# Substitutions in a minibinder against a Bacillales (R)-specific enoyl-CoA hydratase

The binder covers a largely helical surface of the target, an (R)-specific enoyl-CoA hydratase from Bacillales, where exposed hydrophobic side chains lie beside a cluster of charges. All structures and binding outcomes described here are computational predictions, not measurements.

Target sequence: MLFNGRRVRIRPAEELTEGESLKIVEKMDDRDLLLYLGLTNDSNPLYIQHDFTAAAGYKRPVVPVVMLTGIVSSAVSKHLPGPGSRVLEQRFRFPEAAWHGSTVSFDLTIGNVDLISRTVLIRVEAADEENRTVMAGELVAGMAPVDGGNTEISALGAPDGGMDERETNSGRG

Starting binder sequence: SDDEEIERAIREFVRMAEEEGEDPDEFERYLREFVEDPALRRAVLKFLRHIGDIRALFDILIDDYRRRRER

In the 71-residue starting design, helices 2 and 3 rest against target R31, L34, L35, L37 and G38. Helix 4 runs from target I48 and H50 to D29, D30 and H100. Substitutions are always in the binder, and each mutant is compared with the template, the best design so far.

## L to T at position 57 and R to K at position 71

The prediction for this pair is impaired binding. In the template, binder L57 grazes target L34, and binder R71 lies near the like charge of target K27. Threonine offers less hydrophobic surface and lysine keeps the positive charge, but the mutant has no reliable pose to show which matters. The template is retained.

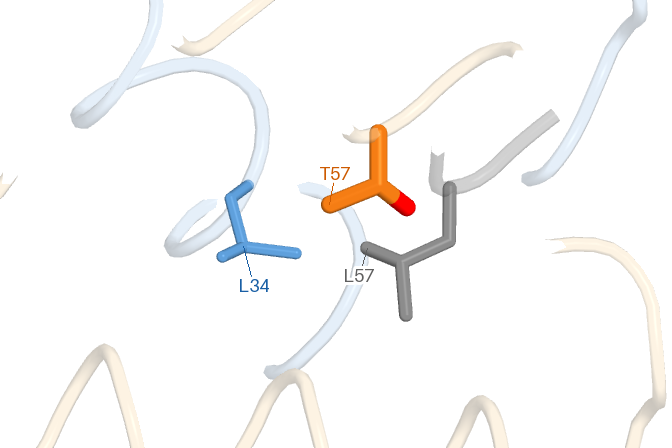
L to T at position 57 near target L34, overlaid on the template's pose, with the old side chain gray, the new one orange and target residues blue. Only one of the repeated predictions is pictured each time, with dashes for its possible hydrogen bonds; the text follows the consensus of the predictions, so the two can differ.

## D to E at position 25 and D to T at position 53

This mutant's predicted affinity rises far above the template's. Position 25 makes no steady target contact in either form, and T53 gives up the aspartate's hydrogen bond to target Q49. Elsewhere, binder F47 and L57 now pack against target L34, and binder D59 hydrogen-bonds to the backbone of target H50, while binder A56 leaves target I48. The benefit may therefore be indirect, through better seating of the helices. Both substitutions are carried forward.

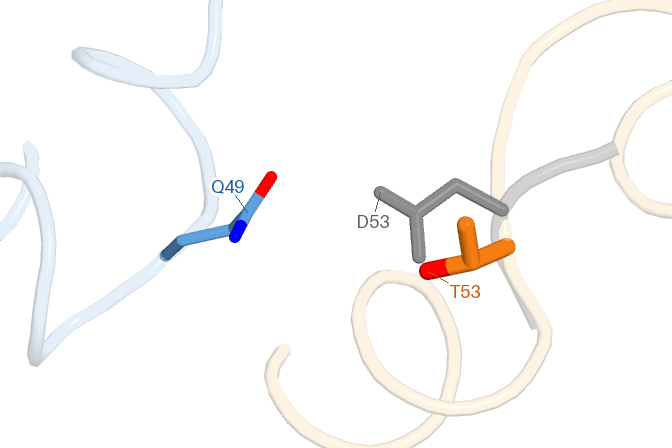
D to T at position 53, with target Q49.

## A to V at position 43, F to Y at 47, I to K at 60 and R to F at 67

The binder with these substitutions is expected to underperform the template badly, and it lacks a dependable pose. Binder A43, F47 and I60 ordinarily cover target L33, L34, L37 and I48 between them, and lysine would bring a charge into this hydrophobic patch. Phenylalanine also cannot reproduce the salt bridge from binder R67 to target D30. The template stands.

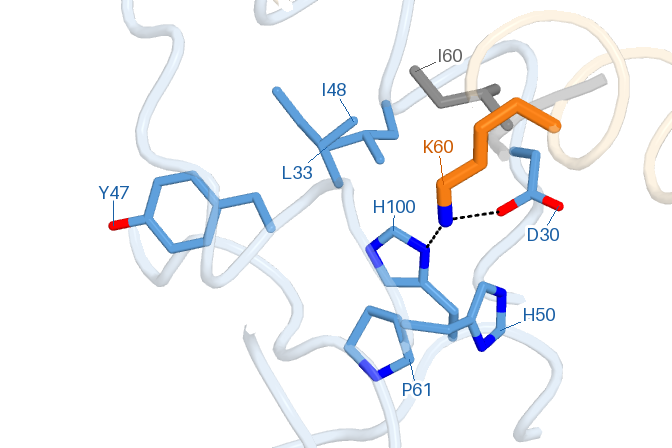
I to K at position 60, with target D30, L33, I48 and H50 among the residues drawn.

## F to H at position 34 and R to Q at position 67

The modelled interaction suffers severely, with no clear placement of the binder. Histidine is more polar than binder F34, which lies against target R31 and L34. Glutamine lacks the charge of binder R67, which pairs with target D30, hydrogen-bonds to the backbone of target H100 and leans on H100 and G101. Neither substitution is kept.

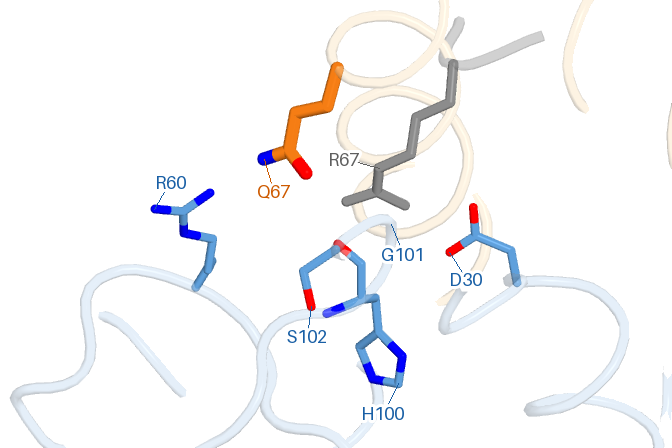
R to Q at position 67, overlaid on the template's pose near target D30, H100 and G101.

## F to L at position 34 and K to R at position 46

When these are introduced, predicted binding is greatly weakened. The leucine still touches target R31 but no longer reaches target L34, which also loses binder F47 and L57. Binder R46 keeps the hydrogen bond to the backbone of target G38 but not the packing there, and binder D59 loses its bond to target H50. Poorer burial of target L34 is a plausible cause. The template is unchanged.

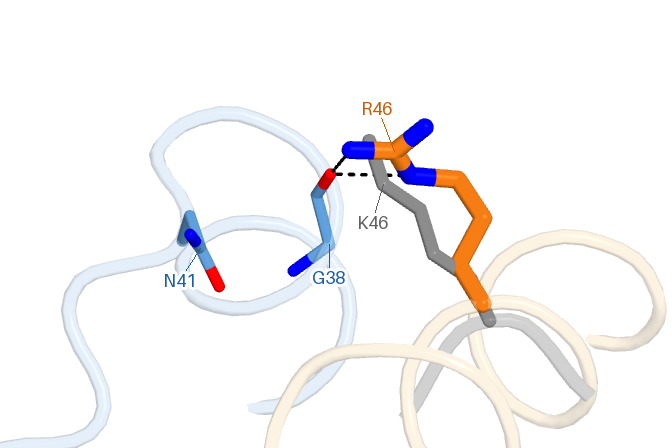
K to R at position 46, with target G38 and N41.

## F to R at position 34, I to A at 51, D to Y at 63 and R to Y at 71

This mutant behaves in the model as a severely compromised binder, without a trustworthy pose. Arginine at 34 would face the like charge of target R31, alanine shortens the side chain resting on target S43, and tyrosine replaces the aspartate hydrogen-bonded to target H50. Any relief from removing the charge near target K27 appears insufficient, and all four are discarded.

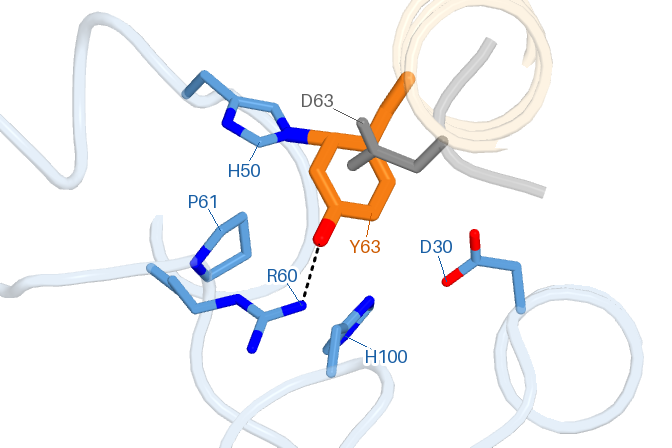
D to Y at position 63, with target D30, H50 and H100 among its neighbors.

## F to L at position 13, V to T at 44, E to A at 70 and R to Q at 71

The prediction for this set is improved binding. Positions 13 and 70 have no steady target contact before or after, and position 44 still only brushes target L34. Binder Q71 lightly touches target K27 without arginine's like charge, which may help, although its effect is not isolated. Binder I51 gains packing against target L37, while binder I60 and D63 lose packing against target D30 and H50, respectively. This mutant becomes the template.

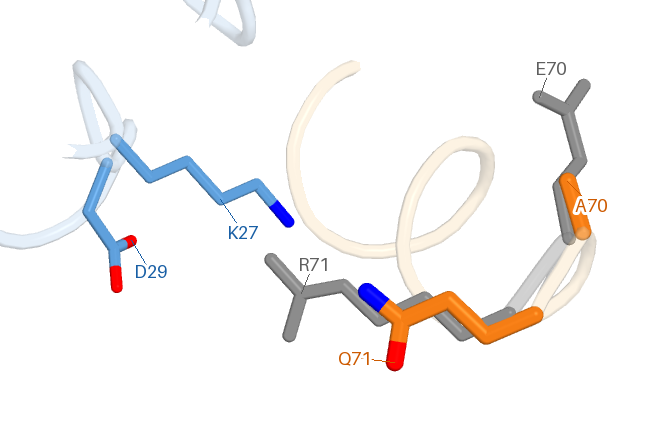
R to Q at position 71 and E to A at 70, with target K27 and D29.

## D to Y at position 63 and D to K at position 64

This mutant's predicted affinity sinks far below the template's, and its pose is uncertain. Both binder aspartates lie near target D30, so replacing them might seem helpful. However, binder D63 hydrogen-bonds to target H50, and binder D64 forms a salt bridge with target R31, which lysine would repel. The template keeps both aspartates.

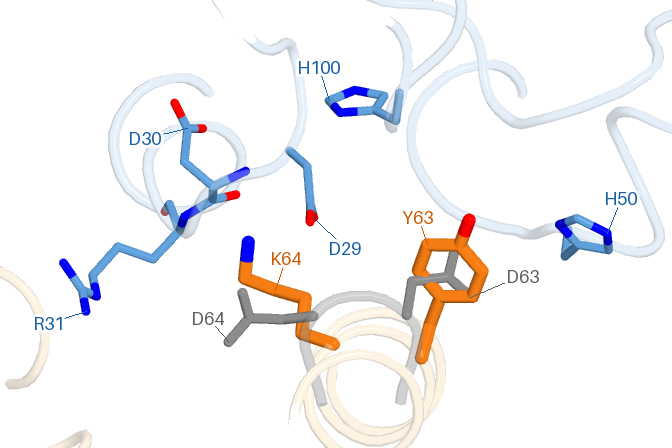
D to K at position 64 and D to Y at 63, with target D29, D30, R31 and H50.

## D to T at position 63 and R to L at position 67

The binder with this pair is predicted to fall well short of the template and has no settled pose. Threonine may not preserve the bond to target H50, and leucine's side chain can make neither of arginine's polar links to target D30 and H100. The pair is dropped.

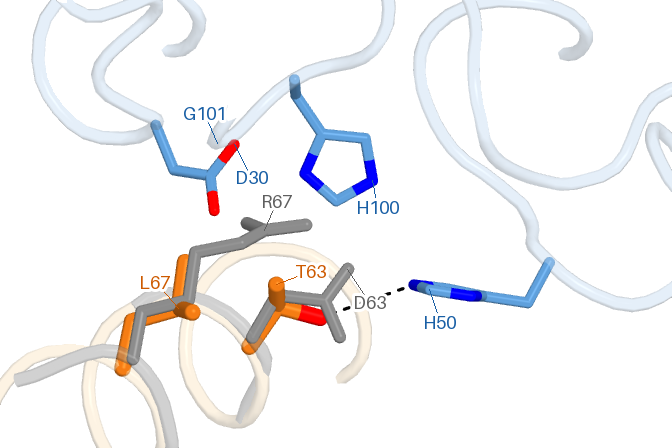
R to L at position 67 and D to T at 63, with target D30, H50, H100 and G101.

## D to Y at position 63 and D to P at position 64

The computed interaction suffers heavily, again without a reliable pose. The aspartates that engage target H50 and R31 are both gone, and proline probably also distorts binder helix 4. The template stays.

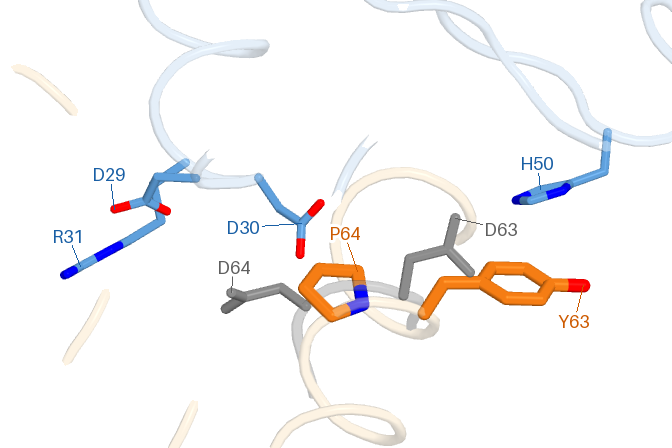
D to P at position 64 and D to Y at 63, with target D29, D30, R31 and H50.

## R to E at position 55 and A to G at position 56

With these substitutions, predicted binding is improved. Position 55 makes no steady target contact either way. Binder A56 packs against target Q49, whereas glycine only skims I48 and Q49. Binder K46 gains a hydrogen bond to target N41, binder F47 packs against target I48, and binder I51 trades target L37 for N41. Removing the methyl group may let the binder settle differently. Both substitutions enter the template.

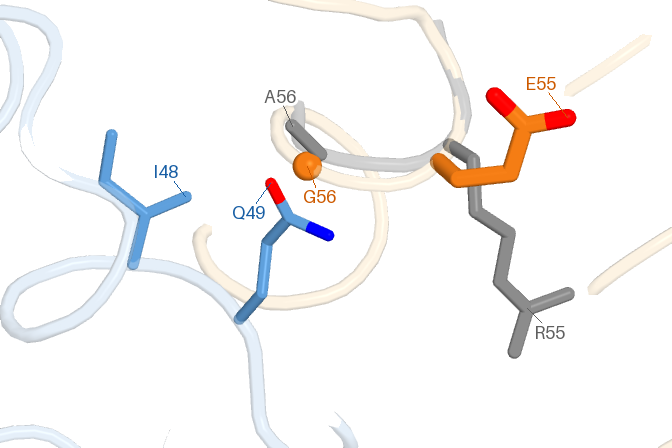
A to G at position 56 and R to E at 55, with target I48 and Q49.

## D to R at position 64 and R to Q at position 67

This mutant is modelled as a much poorer binder, with no dependable placement. The template matches target R31 with an acid and target D30 with a base. Reversing one charge and neutralizing the other would remove both salt bridges. Neither change is adopted.

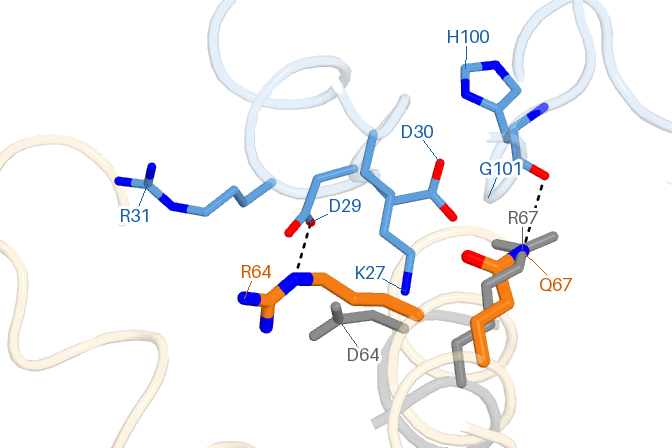
D to R at position 64 and R to Q at 67, with target D29, D30, R31 and H100.

## E to D at position 25, T to V at 44, I to Q at 51 and Q to R at 71

The prediction for this set is strongly impaired binding. The reversions at 25 and 44 leave their own contacts unchanged, but binder R71 restores the like charge near target K27. Binder Q51 only grazes target S43, where isoleucine packs against both N41 and S43. Binder K46 also loses its bond to target N41, and binder L57 its packing on target L34. The template is retained.

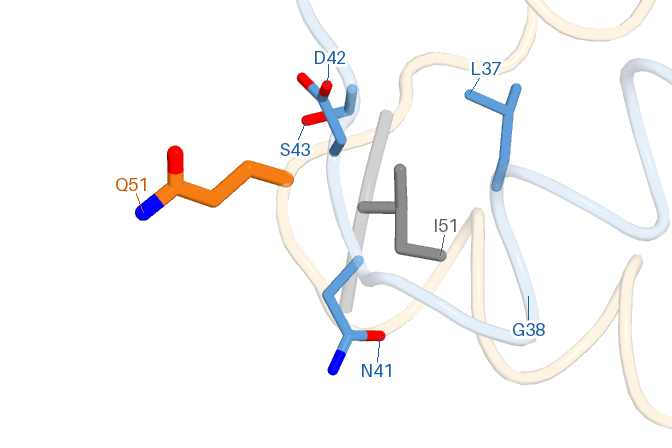
I to Q at position 51, with target L37, G38 and N41 to S43.

## A to F at position 43 and R to A at position 67

Predicted affinity drops far below the template's, and no pose is well supported. Binder A43 fits against target L34 and L35, where an aromatic ring may be too bulky. Alanine at 67 cannot supply the salt bridge to target D30. Both are set aside.

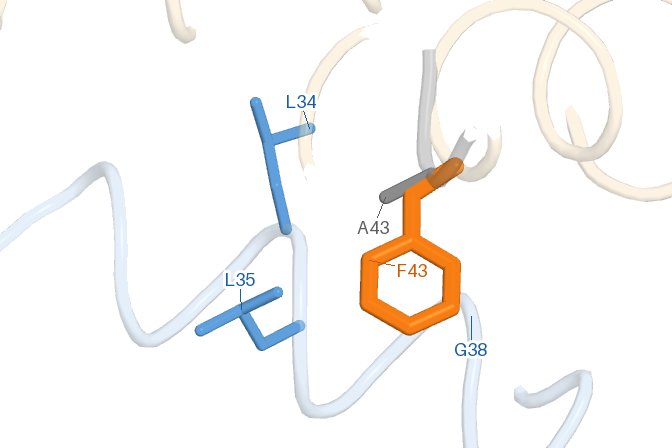
A to F at position 43, with target L34, L35 and G38.

## K to R at position 46 and G to A at position 56

The binder with this pair is expected to underperform the template. Binder R46 keeps lysine's contacts with target G38 but loses the hydrogen bond to target N41. Binder A56 packs against target Q49 again, and binder I51 and D63 regain packing on target L37 and H50, respectively. These gains apparently do not compensate, so the template stands.

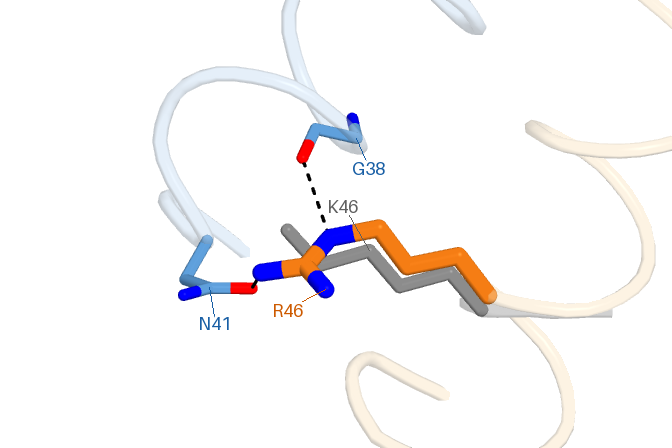
K to R at position 46, with target G38 and N41.

## A to L at position 39, D to H at 64, R to Q at 67 and R to Q at 68

The predicted interaction suffers greatly. Position 39 remains in slight contact with target L35. Binder H64 and Q67 make hydrogen bonds to target R31 and D30 in place of salt bridges, and Q67 no longer engages target H100 or G101. Binder Q68 loses the salt bridge to target D29. Neutral hydrogen bonds seem poor replacements for charge pairs here, despite added contacts at target H50. None is kept.

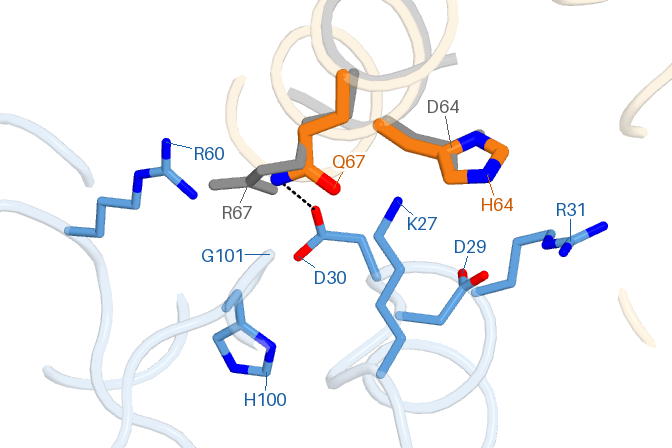
D to H at position 64 and R to Q at 67, with target D29, D30, R31 and H100.

## R to K at position 67 and R to A at position 68

When this pair is introduced, computed binding is much weakened. Binder K67 preserves the salt bridge to target D30 and the bond to the H100 backbone, losing only the packing on H100. Binder A68 makes no steady contact, giving up arginine's salt bridge to target D29 and its packing on R31. This points to position 68, although lysine may contribute. The template is unchanged.

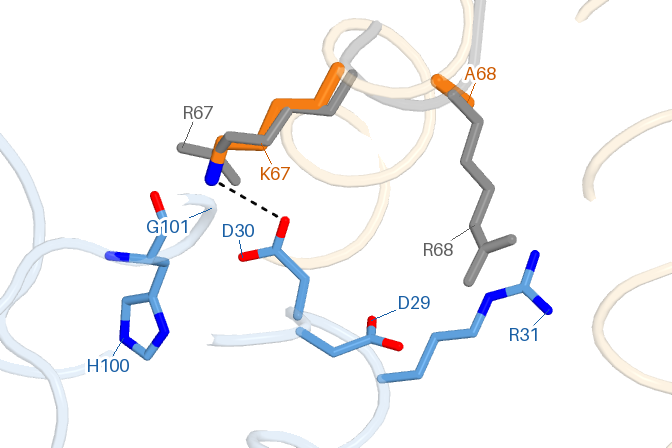
R to K at position 67 and R to A at 68, with target D29, D30, R31, H100 and G101.

## The final design

The best design is the last template, with a confidently modelled interface and predicted binding far better than the start's. It carries F to L at position 13, D to E at 25, V to T at 44, D to T at 53, R to E at 55, A to G at 56, E to A at 70 and R to Q at 71.

Final binder sequence: SDDEEIERAIRELVRMAEEEGEDPEEFERYLREFVEDPALRRATLKFLRHIGTIEGLFDILIDDYRRRRAQ

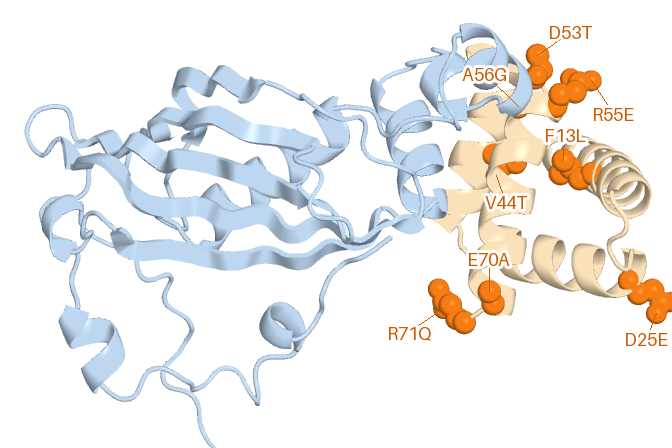
The final complex, with the target pale blue, the binder pale orange and side chains that differ from the start as orange spheres.

## What the target asks of a binder

The predictions favor hydrophobic cover over target L33, L34, L35, L37 and I48, supplied by aromatic binder F34 and F47, small A43, and aliphatic L40, L57 and I60. Beside this patch, they favor binder K46 for target G38 and N41, binder I51 for target N41 and S43, and binder D59 and D63 for target H50. The charged cluster is best matched by an acid at binder position 64 for target R31, and arginines at 67 and 68 for target D30 and D29.

The predictions disfavor mutants that break these salt bridges, add charge to the hydrophobic patch, enlarge position 43 or put proline at 64. The gains come with changes at the margins of the interface or away from it, including a neutral residue near target K27. Because no substitution is tested alone, each preference remains an inference from combined changes.